Student: The target is a homeodomain-like domain protein from Kutzneria: MAPTAVRPPAGAWEEHAIRSLADGVGANAWARRAQLVMAAWRGDSVASIASDAGLTPHTVKRWLTMFDEQGVPGLMAQPGSGRRSRVSDGDRDRIVAVARKGRWTLESLTEAVRAEGIDLGAGQLRRILIAAGVNWR

The starting binder is a nanobody: QVQLVESGGGLVQAGGSLRLSCAASGSTSGLNNMGWYRQAPGKQRDFLAVILVIGLSDYADSVKGRFTISRDNAKNTAYLQMNSLKVEDTAVYYCAANTRRNPSVLYWGQGTQVTVSS

The predicted pose of the binder on its target:
């Protein structure tokens, strides 16, 4: 059995979770990352995946490593892991719009906001929502 | 340290419907994917459905169109709406969930029996 560029799914639940993300409407950044994992599971090389995706091989390997280590949540992390980026005024408006779409825990809302491409942590998100007077629960 | 408790199982006629619930409690910080499996006597535990914290979902082919998974993140609860039930759907139904801290490992509920009679 030849190794793939990424670990196999932990079970059917993880394979279907990645498929749901890869096919998800409105999860553009996460969908692209999930598609890298699916290509690796098909046996595609890092070089081939990178070429098809318009990314460097380094970027592809980084996301596959994040999946190896952290699963689906790892694909929701921003590049440069752990580092918080500055949130623009436009990003704040989008955060508020996402928060108003439903009821959330702070952690589930953080993940939804990251799916929009906005890199922030749960603490920063809480501060933004409090400052905006938004009840996300 | 996450506990999952299923409810809503029981006896139902073929063609009928049931709605299962799975409430997560304990250390639910970082609760991520939730899902449903089932196990008929003498069979392997089979995947049915998964739902992501952002509401995206997917299903095993055998239940697509008949079963719908949903979740309420404020209550840390997942649901399985089962329609057009068949005798072959008779099984113990298990809720499963993972967390961000242990993303490859599922926590399991104790299971709830669903029996479909003809």
């Amino acid at each position: 059995m030849a190794p793939t560029a990424v670990r196999p799914p932990a079970g059917a639940w993880e394979e279907h979770a990645i498929r749901s993300l890869a096919d998800g409407v409105g999860a553009n950044a996460w969908a692209r990352r999930a598609q890298l994992v699916m290509a690796a599971w098909r046996g595609d090389s890092v070089a081939s995946i990178a070429s098809d995706a318009g990314l460097t091989p380094h970027t592809v390997k980084r996301w596959l490593t994040m999946f190896d280590e952290q699963g689906v949540p790892g694909l929701m992390a921003q590049p440069g892991s752990g580092r918080r980026s500055r949130v623009s005024d436009g990003d704040r408006d989008r955060i508020v719009a996402v928060a108003r779409k439903g009821r959330w825990t702070l952690e589930s809302l953080t993940e939804a906001v990251r799916a929009e491409g906005i890199d922030l942590g749960a603490g920063q998100l809480r501060r933004i929502l409090i400052a905006a007077g938004v009840n996300w629960r | 340290q996450v506990q999952l408790v299923e409810s809503g199982g029981g006896l139902v006629q073929a063609g009928g419907s049931l709605r299962l619930s799975c409430a997560a409690s304990g250390s639910t910080s970082g609760l991520n994917n939730m899902g449903w499996y089932r196990q008929a006597p003498g069979k392997q535990r089979d995947f049915l459905a998964v739902i992501l914290v952002i509401g995206l979902s997917d299903y095993a082919d055998s239940v697509k169109g008949r079963f719908t998974i949903s979740r309420d993140n404020a209550k840390n609860t997942a649901y399985l709406q089962m329609n057009s039930l068949k005798v072959e759907d008779t099984a113990v139904y298990y809720c499963a969930a993972n967390t961000r801290r242990n993303p490859s490992v599922l926590y399991w509920g104790q299971g709830t029996q669903v029996t479909v009679s003809s």

Tutor: Every structure and every effect on binding here comes from a computer prediction of the interface, not from measurement.

Student: The first trial is I54Y, numbering sequentially along the chain. In CDR2, I54 rests against target W30. True or false: this mutation changes binding very little.

Tutor: False; predicted binding deteriorates. Tyrosine keeps target W30 and reaches M76, R127 and I130, while binder N73 and R100 also gain contacts. The ring may fit less well than compact isoleucine despite touching more. The starting design remains the template, the best so far, on which each mutation is made.

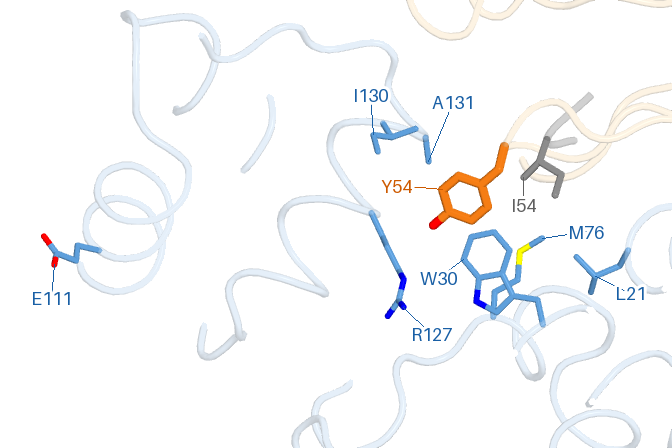
I54Y near target W30, M76, R127 and I130, with the old side chain gray, the new one orange and target residues blue. Throughout, dashed lines are the polar contacts of just the one model drawn; the text follows the consensus of the predictions, so the two can differ.

Student: In CDR3, R100 lies against target P73. Give a verdict on R100K: tighter, looser or the same?

Tutor: Looser, by prediction. Lysine keeps that contact and forms a salt bridge with target E111, but the binder shifts and its N32 leaves target P73. The new charge pair apparently cannot repay the rearrangement.

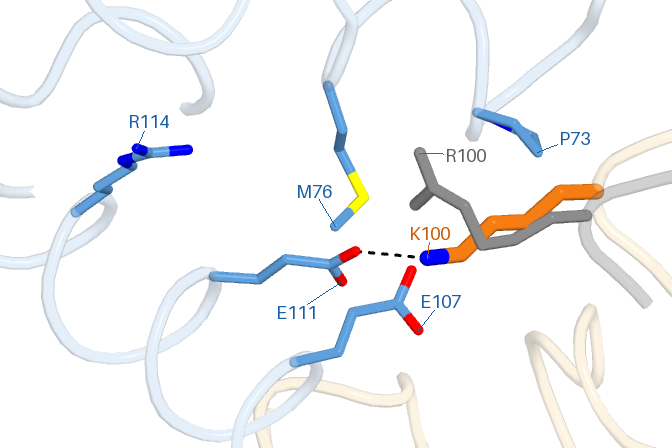
R100K beside target P73 and E111.

Student: V53 in CDR2 has no steady target contact. Might V53H make this a weaker binder?

Tutor: Yes, it is predicted to be weaker. Histidine meets target M76, and binder V50 and A96 reach target W13 in a shifted pose. Binder N32 loses target P73, so making room for the ring may unsettle the fit.

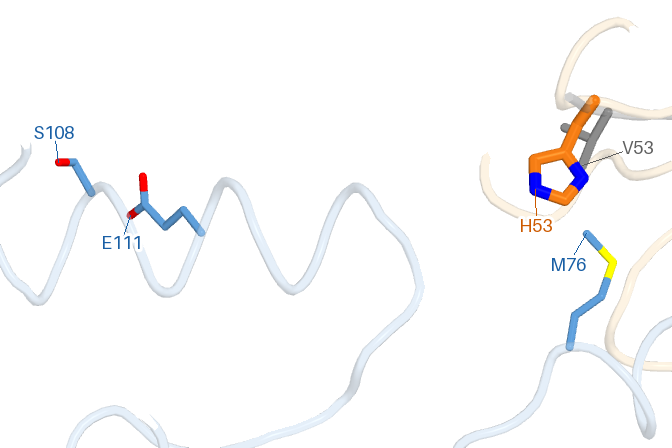
V53H near target M76, S108 and E111.

Student: S29 in CDR1 grazes target E107. What's S29G likely to do to binding?

Tutor: Likely nothing, so the template stays. Glycine grazes the same residue, suggesting that the serine hydroxyl contributes little. Binder Y37 gains a hydrogen bond to the backbone of target W13, without evident benefit.

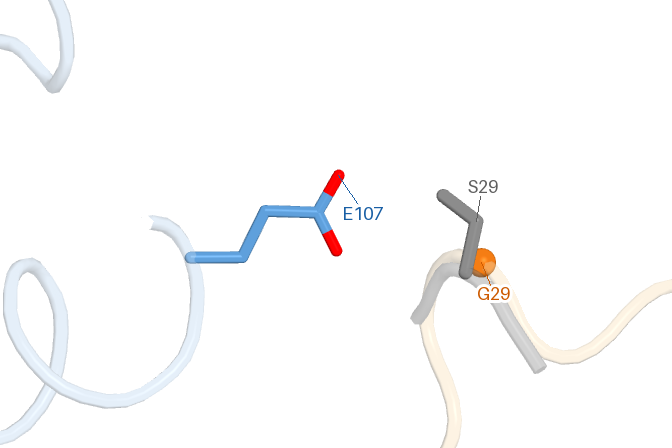
S29G beside target E107.

Student: S104 in CDR3 hydrogen-bonds to target R7. What would you anticipate from S104G?

Tutor: A decline in predicted binding. Glycine makes no lasting contact, and binder N32 loses target P73. Removing the side chain costs the hydrogen bond and may also leave the loop too flexible.

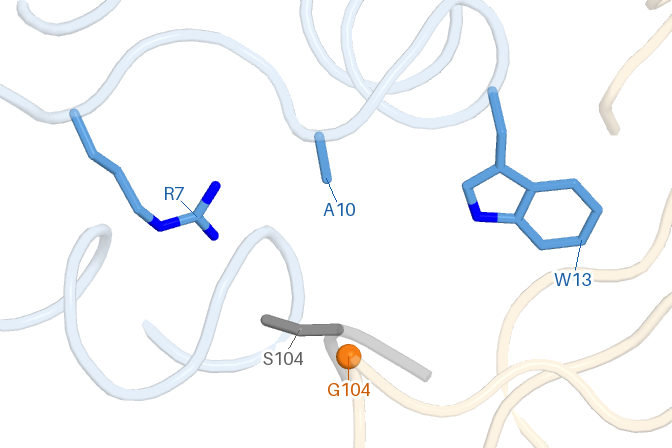
S104G near target R7, A10 and W13.

Student: S57 in CDR2 just brushes target S20. True or false: compared with the template, S57T changes binding very little.

Tutor: True, as modelled. Threonine also just brushes target S20, although the pose moves and binder Y37 bonds to the backbone of target W13. The extra methyl seems to have little to press against, and it is not kept.

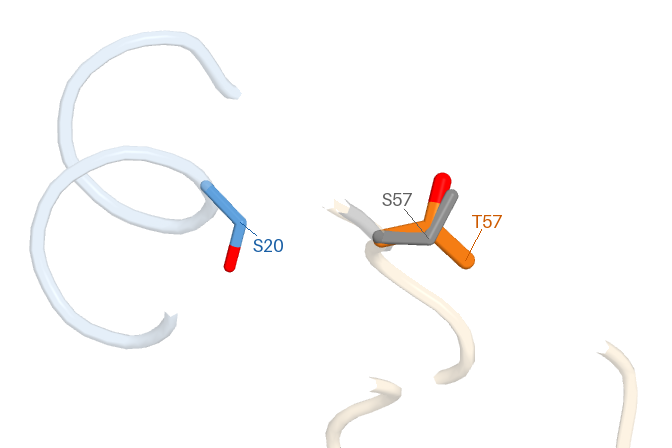
S57T beside target S20.

Student: L106 in CDR3 packs against target W13. Your verdict on L106W: tighter, looser or the same?

Tutor: Far looser, the prediction says. No reliable binding arrangement emerges, so there are no new contacts to interpret. Binder Y37, F47 and N98 already surround target W13, probably leaving too little room for another large ring.

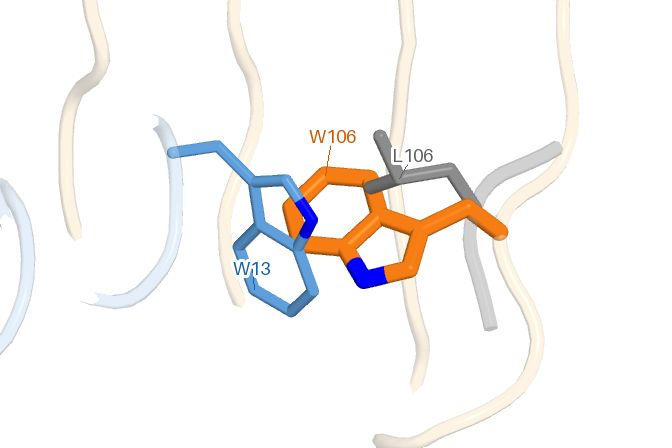
L106W laid onto the template's pose beside target W13.

Student: G30 in CDR1 makes no consistent target contact. Could you tell me whether G30H weakens binding?

Tutor: Yes, the computed binding is weaker. Histidine packs against target E107 and hydrogen-bonds to it, but binder N32 comes away from target P73. Glycine may permit a loop shape that matters more than the added bond.

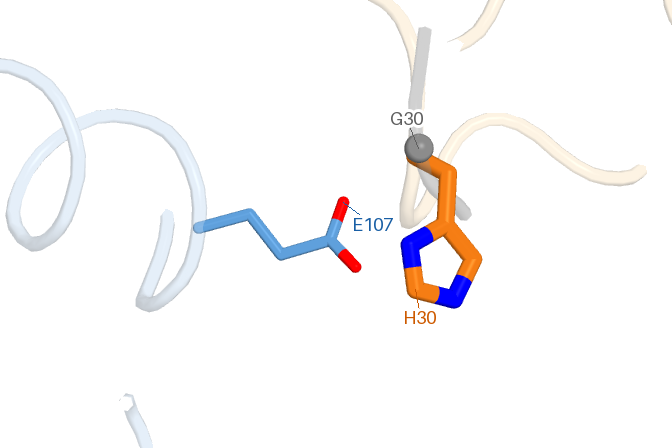
G30H beside target E107.

Student: N32 itself, in CDR1, sits against target P73. What's N32K likely to do?

Tutor: Likely diminish binding greatly. The binder can no longer be placed with confidence. A long, charged lysine plausibly fits badly where a short, neutral side chain meets the proline ring.

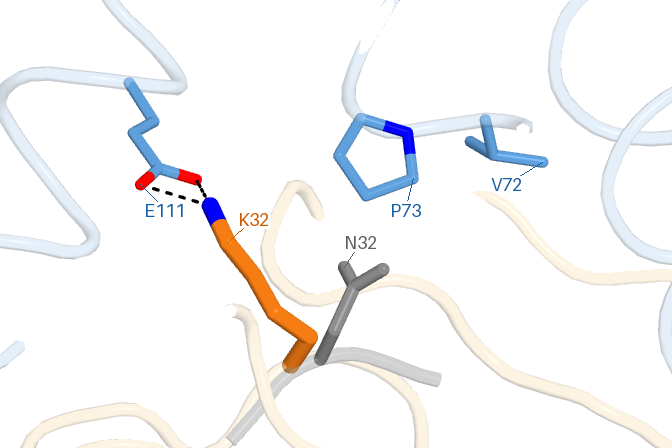
N32K near target V72, P73 and E111.

Student: L52 in CDR2 contacts target A17 and L21. What outcome would you expect from L52S?

Tutor: A steep predicted decline, with no dependable pose. Small, polar serine would probably leave this hydrophobic patch of the target helix uncovered.

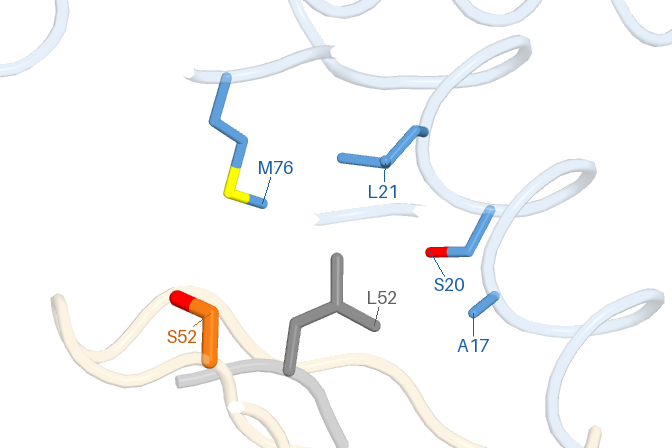
L52S near target A17, S20 and L21.

Student: Back to binder V53, which lacks a steady partner. True or false: V53Y changes binding very little.

Tutor: False; modelled binding deteriorates. Tyrosine finds no steady partner either. The binder moves, adding contacts with target W13 and S20, while its N32 loses target P73. As with histidine, a ring here seems to displace the binder.

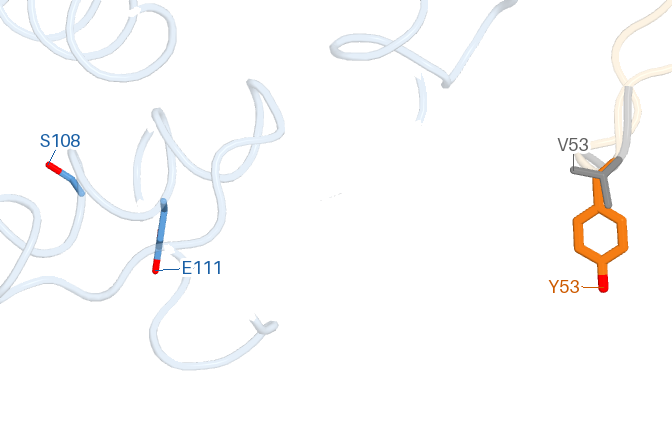
V53Y near target S108 and E111.

Student: Binder R100 leans on target P73. Is R100V tighter, looser or the same?

Tutor: Tighter, by prediction, and it becomes the template. Valine keeps target P73, the pose adjusts, and binder Y37 hydrogen-bonds to the backbone of target W13. That bond also appears in neutral trials, so it is unlikely to be the whole explanation. Given lysine's result, a short nonpolar side chain may suit the proline better than a long charged one.

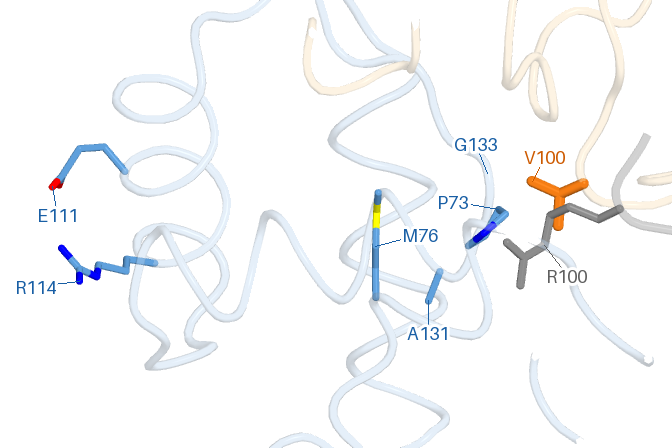
R100V near target P73, M76 and E111.

Student: In this template, binder S104 only skims target R7, A10 and W13. I wonder whether S104L makes a weaker binder.

Tutor: Not weaker; predicted stronger, in fact, so it joins R100V in the template. Leucine packs against target R7, plausibly using the hydrocarbon stretch of the arginine. Even a charged residue offers some nonpolar surface.

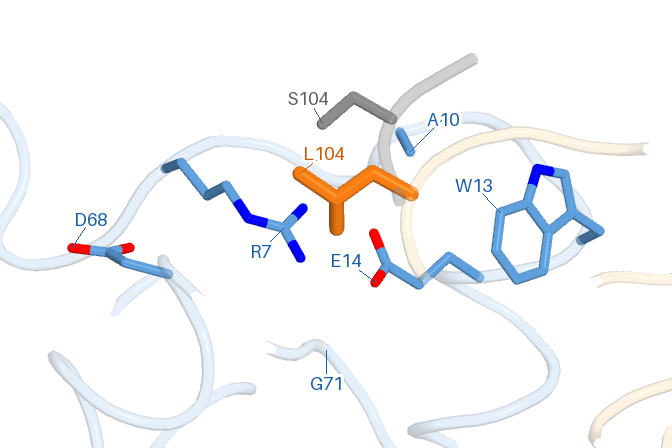
S104L near target R7, A10 and W13.

Student: Binder I54 now touches target W30 and M76. What's I54L likely to do?

Tutor: Likely diminish binding sharply. Leucine touches the same residues, so the contacts don't explain it. Since tyrosine also fares worse, isoleucine's particular shape, branched close to the backbone, may matter.

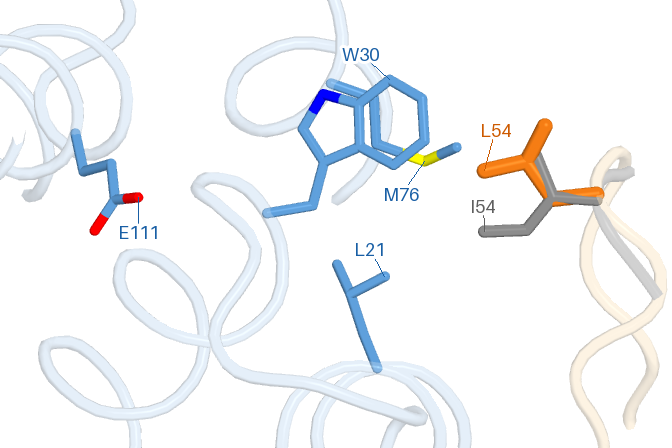
I54L near target L21, W30 and M76.

Student: Binder L52 still covers target A17 and L21. What would you anticipate from L52F?

Tutor: A large decline in expected binding, with no convincing placement of the binder. Phenylalanine is hydrophobic but probably too bulky. Together with serine's result, this suggests the site needs both leucine's size and its nonpolar character.

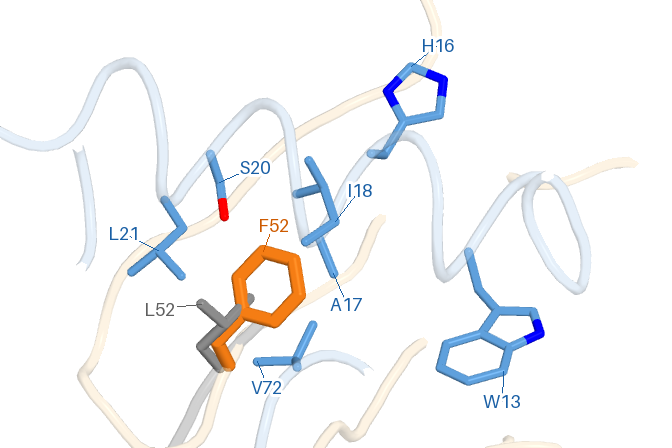
L52F laid onto the template's pose near target A17, S20 and L21.

Student: N33 in CDR1 rests on target W13 in the template. True or false: N33S changes binding very little.

Tutor: False; predicted binding improves, and the mutation is carried forward. Serine only grazes target A17, so added contact is not the explanation. Perhaps a smaller side chain eases crowding beside target W13.

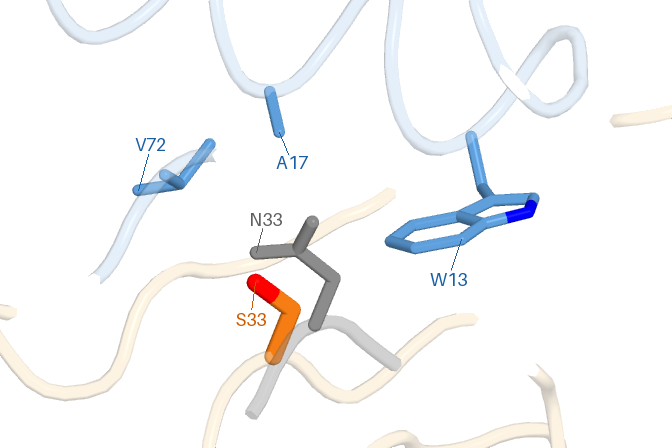
N33S near target W13, A17 and V72.

Student: Binder L104 lies against target R7. Give a verdict on L104F: tighter, looser or the same?

Tutor: Looser, as computed, so leucine stays. Phenylalanine keeps target R7 and adds E69, Q70 and G71, while binder S33, V50 and A96 reach target W13. But as the pose shifts, binder Y37 loses its bond to the target backbone and binder P103 leaves target Q70. The ring seems to win contacts at the expense of the overall fit.

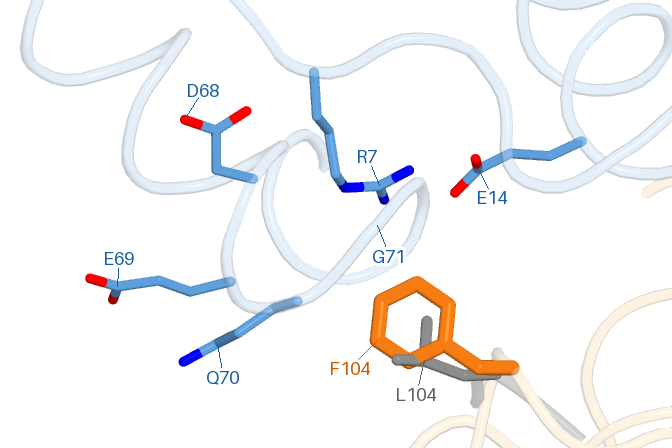
L104F near target R7, E69, Q70 and G71, with the old binder laid onto the new pose.

Student: Which design comes out best overall?

Tutor: R100V+S104L+N33S, which has a confidently modelled interface and is predicted to bind far better than the start: QVQLVESGGGLVQAGGSLRLSCAASGSTSGLNSMGWYRQAPGKQRDFLAVILVIGLSDYADSVKGRFTISRDNAKNTAYLQMNSLKVEDTAVYYCAANTVRNPLVLYWGQGTQVTVSS

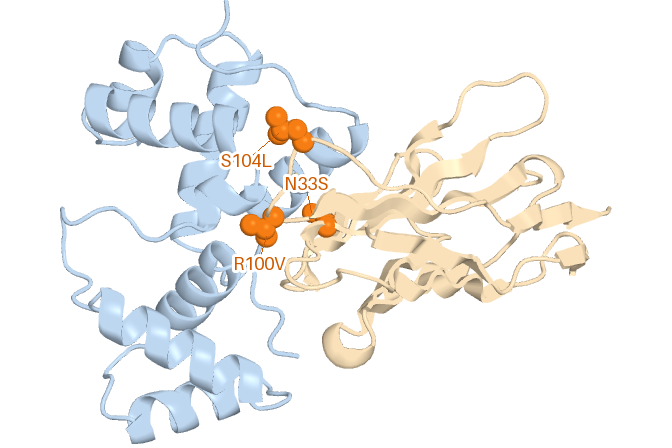
The whole final complex, with the target pale blue, the binder pale orange and side chains that differ from the start as orange spheres.

Student: So what does this target want from a binder?

Tutor: The predictions favor close, largely hydrophobic packing along the target helix bearing W13. Binder Y37, F47, N98 and L106 surround that tryptophan, with Y37 also bonding to its backbone. Binder V50, L52 and L56 cover target H16, A17, S20 and L21, while binder D58 hydrogen-bonds to target H16 and forms a salt bridge with target R19. Of these binder positions only 52 and 106 are varied, and both prefer leucine.

Elsewhere on the binder, they favor isoleucine at 54 against target W30 and M76, asparagine at 32 and valine at 100 against target P73, leucine at 104 against target R7, and a small serine at 33. They disfavor lysine at 32 or 100, serine at 52, leucine at 54, glycine at 104, and the rings tried at 30, 52, 53, 54, 104 and 106. A side chain's fit appears to count for more than how many target residues it reaches.